Interviewer: The target is the Rus Holliday junction resolvase of an uncultured Caudovirales phage: MALLHLPIEPPPTHQAALRILKTRDGRQFIGKMAKSSAKKWSNTAVLLMKSEFNKQRWKPLDAPCQVGIILVYPHTKESKRLQEKTGKQLIIKSTRPDVDNVVKSILDCLVDSQWLTDDGLIVELIIKKFHGTTPSVIVDIDVYNDE

The starting design is a 65-residue minibinder: MSDLELWKRGRDIAWRNPNSEDLIAALIRLAAPIVDGGADSEEARRELDEAVAYIRRAVEEDERQ

Here is the predicted structure of the unmutated complex.
């Protein structure tokens, strides 16, 4: 089992910005461009993951696996109000970004950093999204049915 | 029990149960010391001990079922 703790705000959505682009002959089309903040997040995350990969002397996982991801976003005014009302340390985040968009960035980084050989090995993926005091991304990787 | 094994057990409980926000908060507080190899201040040590205690209670309660 591997455990990653990234003291960083969860990634921005990997939402492509739709823009009108031109060909060399001047024809217009609608194309996609990745946002620069998502690229910056991915570069930082890969560096942190590679550092931890080397520190733990991890070998790239090449077996069916389970991945768990905990996403902690900063509080909003509303989530702080709910925290005060309920006394809970984490508040469920049911607003954008969508979990599927965020998780794509994280899984790509896990492969790029060599924690996984291929994200196709993931048999079970569990993701939870929260607001909390200390933004972070927690990832656990475990061999599937290793009990 | 090692802290990593405790984390794994607490995680499995949190994943299969609703309203597990406080257990997940404890898991997050335990995760950083596991990855970093310990707690470097008295405040960090107290927070770690509280998280471990919370997770241990959750595991013990689950095992009574």
């Amino acid at each position: 089992m591997a455990l990653l703790h990234l003291p960083i705000e969860p990634p921005p959505t990997h939402q492509a910005a739709l823009r009108i682009l031109k060909t060399r002959d001047g024809r217009q089309f609608i194309g996609k461009m990745a946002k620069s903040s998502a690229k910056k997040w991915s570069n930082t995350a890969v560096l942190l993951m590679k550092s931890e990969f080397n520190k733990q002397r991890w070998k790239p996982l090449d077996a069916p696996c389970q991945v768990g991801i905990i996403l902690v976003y900063p509080h909003t005014k509303e989530s702080k109000r709910l925290q005060e009302k309920t006394g809970k340390q984490l508040i469920i985040k049911s607003t954008r970004p969508d979990v599927d968009n965020v998780v794509k960035s994280i899984l790509d980084c896990l492969v790029d950093s060599q924690w996984l050989t291929d994200d196709g090995l993931i048999v079970e993926l569990i993701i939870k999204k929260f607001h909390g005091t200390t933004p972070s991304v927690i990832v656990d990787i475990d061999v599937y049915n290793d009990e | 029990m090692s802290d990593l094994e405790l984390w794994k057990r607490g995680r499995d409980i949190a994943w299969r149960n609703p309203n597990s926000e406080d257990l997940i908060a404890a898991l997050i507080r335990l995760a950083a010391p596991i990855v970093d190899g310990g707690a470097d201040s008295e405040e960090a040590r107290r927070e770690l001990d509280e998280a471990v205690a919370y997770i241990r209670r959750a595991v013990e309660e689950d095992e009574r079922q």

Where do they meet?

Designer: Two binder helices lie across the target's strands. Helix 1 faces the target's Met1, Leu3, Lys128, Asp140 and Asp142. Helix 2 runs from the target's Lys88 to Leu90 loop, over Ile70, Phe130 and Ile138, to His5. All structures and binding changes here are computed, with none measured in a lab.

Interviewer: Each candidate is compared with the parent, the best design so far. Are the binder mutations Asp3 to Pro, Val35 to Asn and Asp36 to His neutral for binding?

Designer: No, they're predicted to be beneficial, and this becomes the parent. Val35 packs against the target's Leu3 to His5 stretch, whereas Asn35 hydrogen-bonds to its backbone and to Glu52. Asp36 only grazes the target's Lys55, but His36 hydrogen-bonds to His5 and touches Pro7. Pro3 has no steady contact. Satisfying exposed backbone groups plausibly helps, though no single mutation can take the credit.

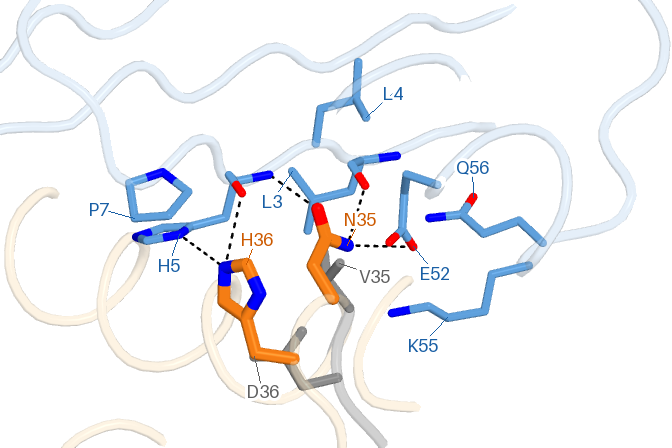
Val35 to Asn and Asp36 to His near the target's Leu3, His5 and Glu52, with old side chains gray, new ones orange and target residues blue. In every panel, a dashed line is a polar contact in that particular model; the description keeps to bonds found in a majority of the models.

Interviewer: What does Ala32 to Lys do to affinity?

Designer: It leaves predicted affinity about where it is, so the parent stays. Both residues rest against the target's His5, and the longer chain finds no new partner.

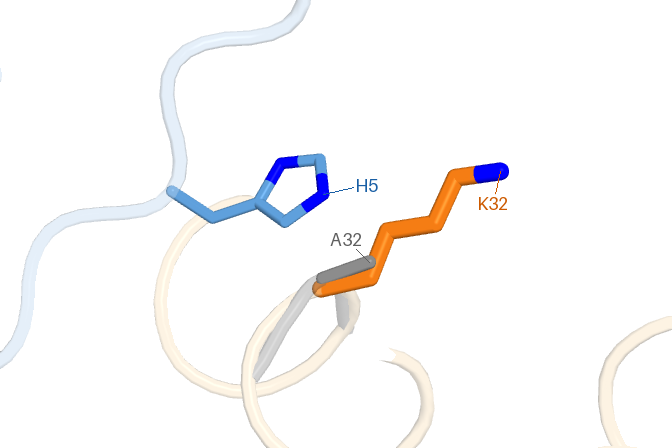
Ala32 to Lys beside the target's His5.

Interviewer: In the model, does Ala14 to Asp tighten or loosen the complex?

Designer: It loosens the modelled complex greatly. Ala14's backbone hydrogen-bonds to the target's Lys128, while Asp14 holds no steady contact, and the binder's Trp15 also loses Lys128. An acid here seems to disturb how helix 1 sits.

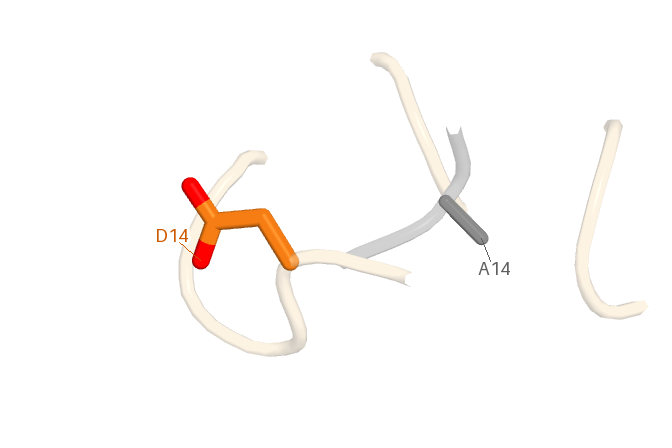
Ala14 to Asp, with the old binder laid onto the new pose and no target residue close enough to draw.

Interviewer: What's your best estimate for Lys8 to Met, Asp22 to Trp and His36 to Tyr?

Designer: They weaken binding, by this estimate. Met8 still touches the target's Met1 but cannot form the salt bridge to Asp142. Trp22 trades a hydrogen bond to the Gln89 backbone for packing on Gly87 and Lys88. Tyr36 keeps only the bond to His5's backbone. Any of these polar losses could matter.

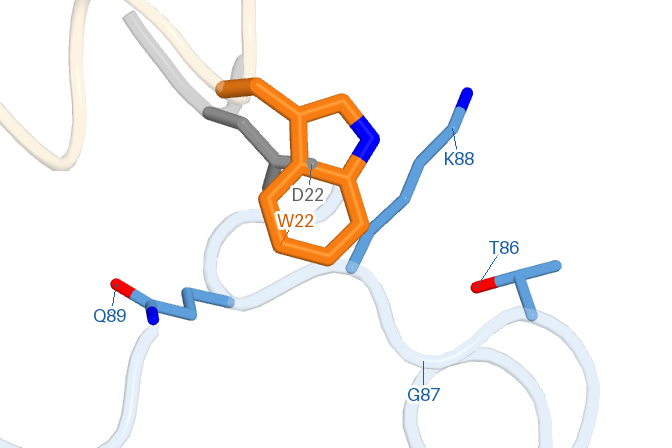
Asp22 to Trp by the target's loop from Thr86 to Gln89.

Interviewer: Is Ile28 to Met a neutral change?

Designer: No, it's predicted to be detrimental. Ile28 sits on the target's Ile70 and Ile138. Met28 keeps Ile138 and reaches Val72 and Leu90, but leaves Ile70. Both are hydrophobic, so I infer that the compact, branched shape fits better.

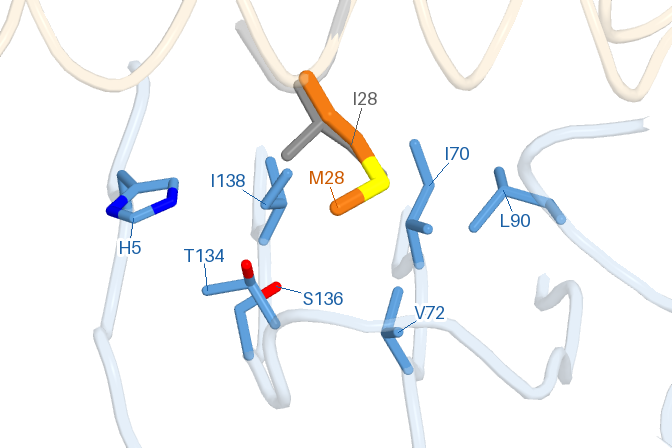
Ile28 to Met among the target's Ile70, Val72, Leu90 and Ile138.

Interviewer: How do Arg11 to His, Asp22 to Tyr and Ala31 to Val affect affinity?

Designer: They reduce predicted affinity sharply. Arg11 forms salt bridges with the target's Asp140 and Asp142, where the shorter, mostly uncharged His11 just hydrogen-bonds to Asp140. Tyr22 bonds to the backbone of Thr86 instead of Gln89, and Val31 touches Leu3 and His5 as alanine does. I suspect the lost charge, but it isn't isolated.

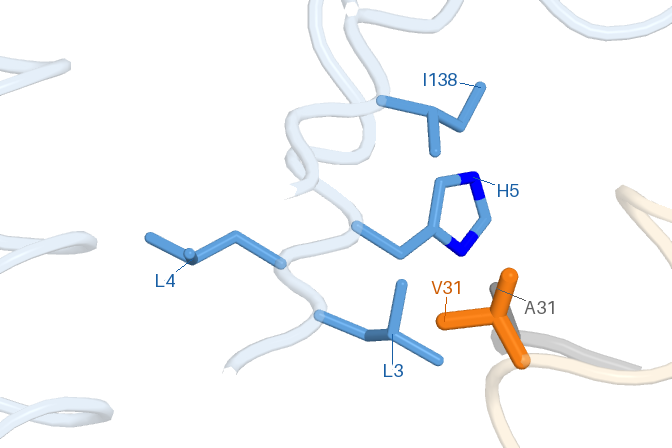
Ala31 to Val near the target's Leu3, His5 and Ile138.

Interviewer: Does Glu21 to Leu make the complex tighter or looser?

Designer: Neither; the modelled complex holds about as well. Leu21 keeps the packing on the target's Ile92 and Phe130 but loses Leu90 and the salt bridge to Lys88. The binder's Asp22 pairs with Lys88 instead, which may compensate.

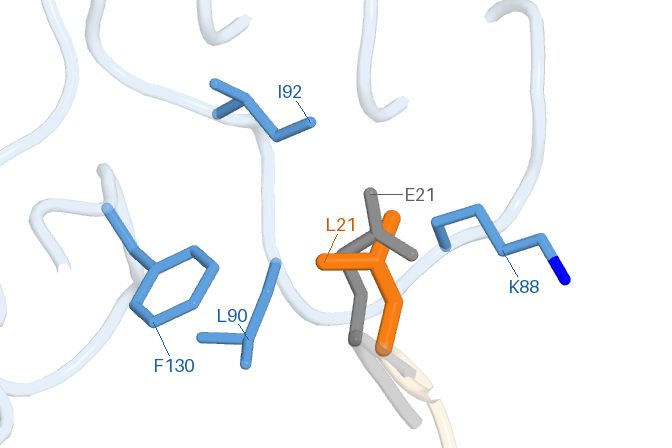
Glu21 to Leu beside the target's Lys88, Leu90, Ile92 and Phe130.

Interviewer: Would you expect Asn17 to Gln to strengthen, weaken or preserve binding?

Designer: Preserve it, by this estimate. Either amide in this binder loop only brushes the target's Lys128, so there is little to gain or lose.

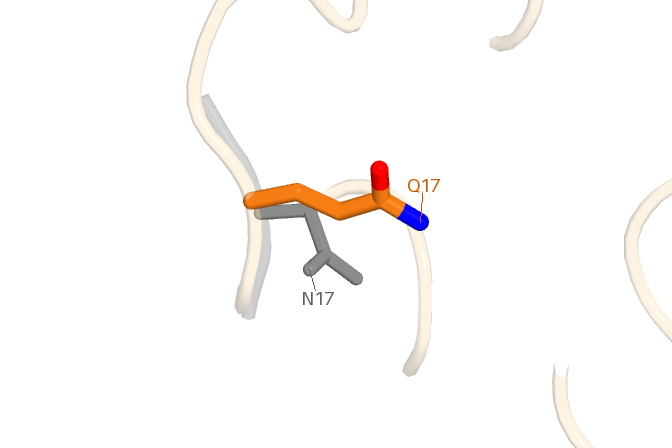
Asn17 to Gln, with no target residue near enough to be drawn.

Interviewer: Taken together, are Glu21 to Gln, Ala25 to Met and Arg29 to Tyr neutral?

Designer: No, the prediction is that they hurt. Gln21 retains the packing but not the salt bridge to the target's Lys88. Met25 still meets Gln89 and Leu90, and Tyr29 still hydrogen-bonds to Gln89, though the binder's Asp22 loses its bond there. Extra bulk against the loop may contribute, but the contacts don't settle it.

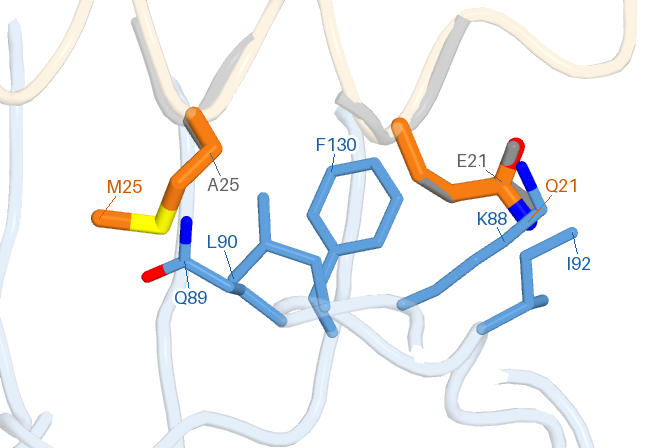
Glu21 to Gln and Ala25 to Met by the target's Lys88, Gln89, Leu90 and Phe130.

Interviewer: What happens to affinity with Trp7 to Lys?

Designer: Predicted affinity falls a long way. Trp7 spreads across the target's Met1, Leu3 and Asp140, while Lys7 keeps only Met1. A thin, charged chain probably cannot replace the broad ring, even with an acid nearby.

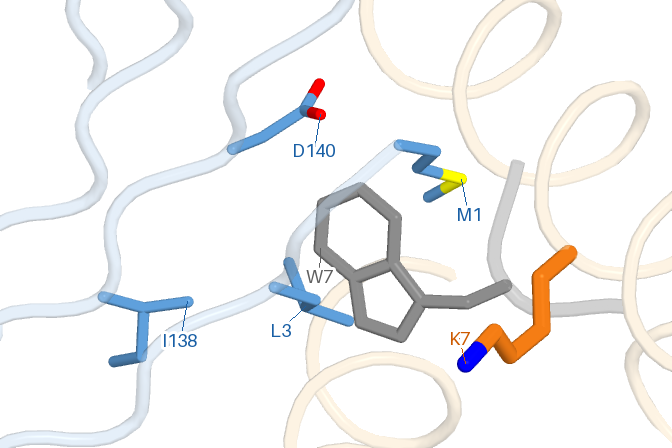
Trp7 to Lys near the target's Met1, Leu3, Ile138 and Asp140.

Interviewer: Does Arg29 to Thr tighten or loosen things?

Designer: Neither, in the model. Thr29 gives up arginine's hydrogen bond to the target's Gln89, and the binder's Asp22 loses its bond to that residue too. Both look dispensable, perhaps because water competes for them.

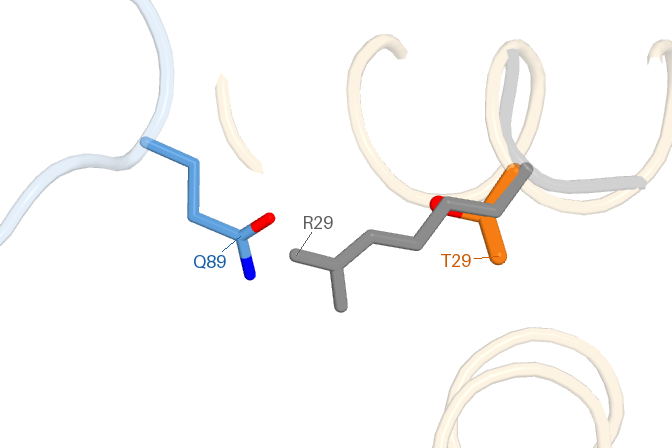
Arg29 to Thr beside the target's Gln89.

Interviewer: What's your estimate for Ala14 to Glu, Ile24 to Val and Arg29 to Gln?

Designer: Weaker predicted binding. Glu14 replaces the backbone bond to the target's Lys128 with a salt bridge. The smaller Val24 still touches Ile70, Leu90 and Phe130, and Gln29 scarcely reaches Gln89. Since position 29 tolerates threonine, the other two are likelier causes.

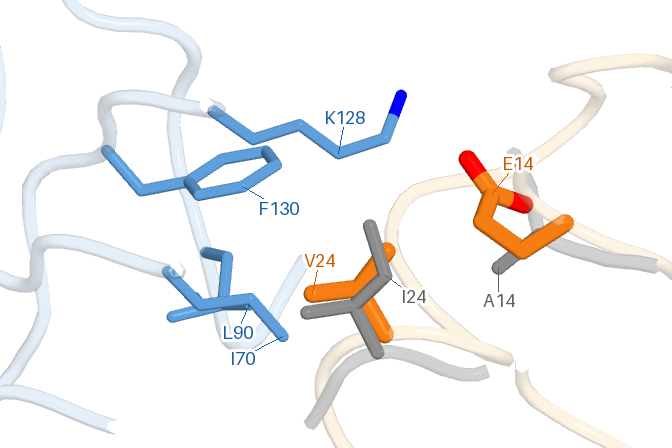
Ile24 to Val and Ala14 to Glu with the target's Ile70, Leu90, Lys128 and Phe130.

Interviewer: Is combining Trp7 to Tyr, Glu21 to Ile and Asn35 to Arg neutral?

Designer: No, it's computed to be detrimental, and the binder shifts position. Tyr7 keeps the target's Met1 and Leu3 but loses Asp140, and Ile21 leaves Ile92 and Phe130. Arg35 bonds to the backbone of Met1 and Gln56 instead of Leu3 and His5. With so much moving, I can't assign the cause.

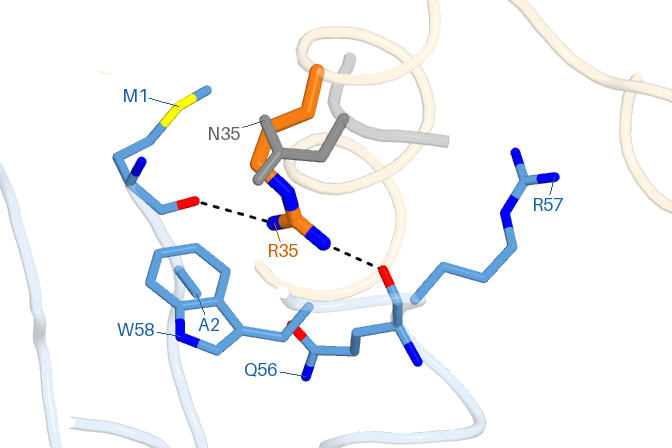
Asn35 to Arg near the target's Met1, Gln56 and Trp58, with the old binder laid onto the new pose.

Interviewer: What does Ala14 to Glu do to affinity on its own?

Designer: It reduces it, in the prediction. The salt bridge to the target's Lys128 again replaces the backbone bond, and the binder's Glu21 loses packing on Lys88, Leu90 and Phe130. Both acids fare worse than alanine, suggesting that a small, uncharged residue seats the helix better.

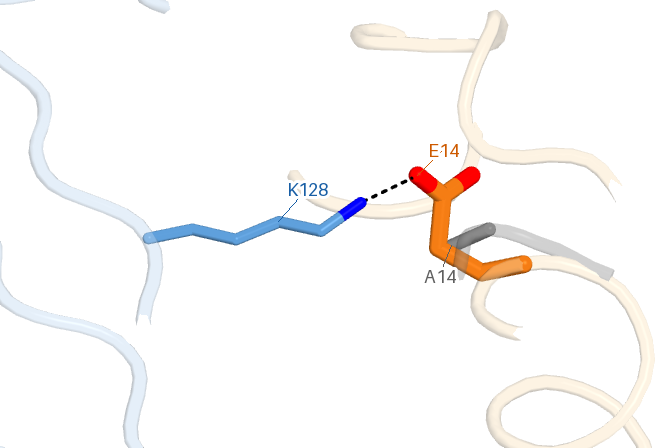
Ala14 to Glu beside the target's Lys128.

Interviewer: Do Ala25 to Leu, Ile28 to Met and Arg29 to Thr tighten or loosen the complex?

Designer: They loosen the modelled complex. Leu25 finds only alanine's partners, the target's Gln89 and Leu90. Met28 again leaves Ile70, and Thr29 lets go of Gln89. Met28 is unfavorable alone and could account for this, so leucine's effect is unclear.

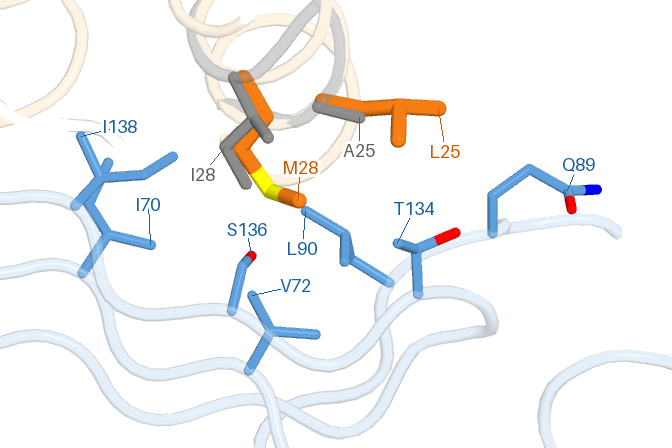
Ile28 to Met and Ala25 to Leu among the target's Ile70, Val72, Gln89, Leu90 and Ile138.

Interviewer: Could you estimate how Trp15 to Arg changes binding?

Designer: It strengthens it, by this estimate, and this becomes the parent. Trp15 lies on the target's Gly68, Ile70, Ile126 and Lys128. Arg15 keeps only Ile126 of those, but hydrogen-bonds to Gln66 and forms a salt bridge with Asp140. Matching these polar partners appears to outweigh the lost packing.

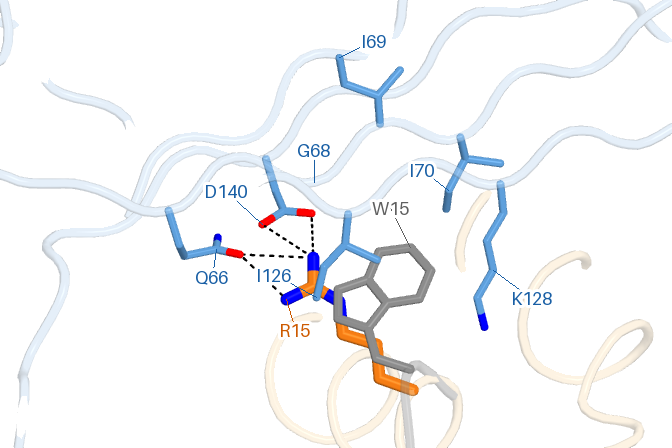
Trp15 to Arg near the target's Gln66, Ile126, Lys128 and Asp140.

Interviewer: Are Arg11 to Thr, Ile24 to Leu and His36 to Leu neutral as a set?

Designer: No, they're predicted to be very damaging. Thr11 loses the salt bridge to the target's Asp140. Leu24 keeps Phe130 but not Ile70 or Leu90, and Leu36 cannot make histidine's bonds to His5. The binder's Arg15 also loses Gln66. Several regions suffer at once, so the blame can't be divided.

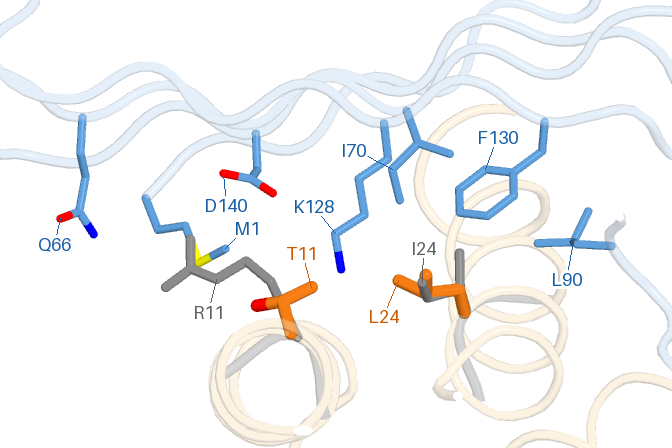
Ile24 to Leu and Arg11 to Thr with the target's Ile70, Leu90, Phe130 and Asp140.

Interviewer: What do Arg11 to Leu, Ala32 to Tyr and Asn35 to Met do to affinity?

Designer: They greatly reduce predicted affinity. Leu11 hardly reaches the target's Asp140, and Tyr32 simply rests on His5 as alanine does. Met35 packs along Leu3 to His5 without asparagine's backbone bonds, and the binder's His36 and Arg15 each lose a hydrogen bond. Hydrophobic bulk seems a poor substitute for these polar links.

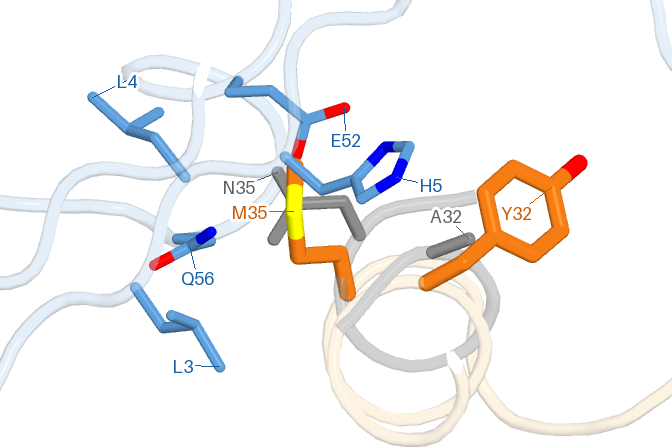
Asn35 to Met and Ala32 to Tyr near the target's Leu3, His5 and Glu52.

Interviewer: Which design comes out best?

Designer: The one carrying Asp3 to Pro, Trp15 to Arg, Val35 to Asn and Asp36 to His: MSPLELWKRGRDIARRNPNSEDLIAALIRLAAPINHGGADSEEARRELDEAVAYIRRAVEEDERQ

It is predicted to bind better than the start, with a confidently modelled interface.

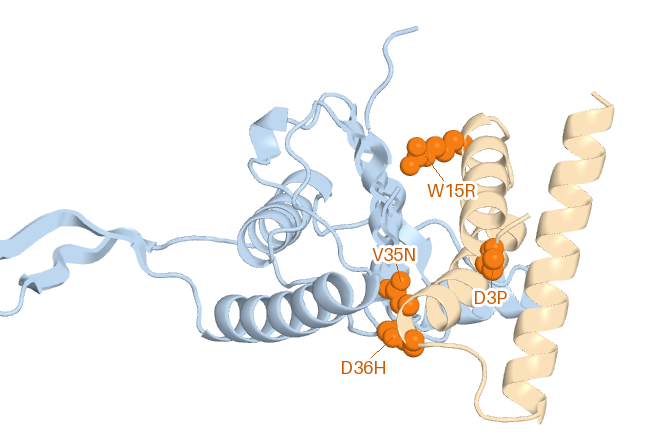
The whole final complex, with the target pale blue, the binder pale orange and side chains that differ from the start as orange spheres.

Interviewer: So what does this target want from a binder?

Designer: The predictions favor a hydrophobic center with matched polar edges. On helix 1, that means broad Trp7 over the target's Met1 and Leu3, small Ala14 near Lys128, and Arg15 reaching Gln66 and Asp140. Lys8 and Arg11 supply further positive charge for Asp142 and Asp140. Every candidate lacking Arg11 fares far worse, though each has other mutations too.

On helix 2, they favor branched Ile28, and probably Ile24, over the target's Ile70, with hydrogen-bonding Asn35 and His36 along the strand at His5, a pair supported only by combined mutations. Binder positions 17, 21, 29 and 32 each tolerate a single substitution. The predictions argue against acids at 14, lysine at 7, methionine at 28 and, less certainly, trading the polar anchors for hydrophobic side chains.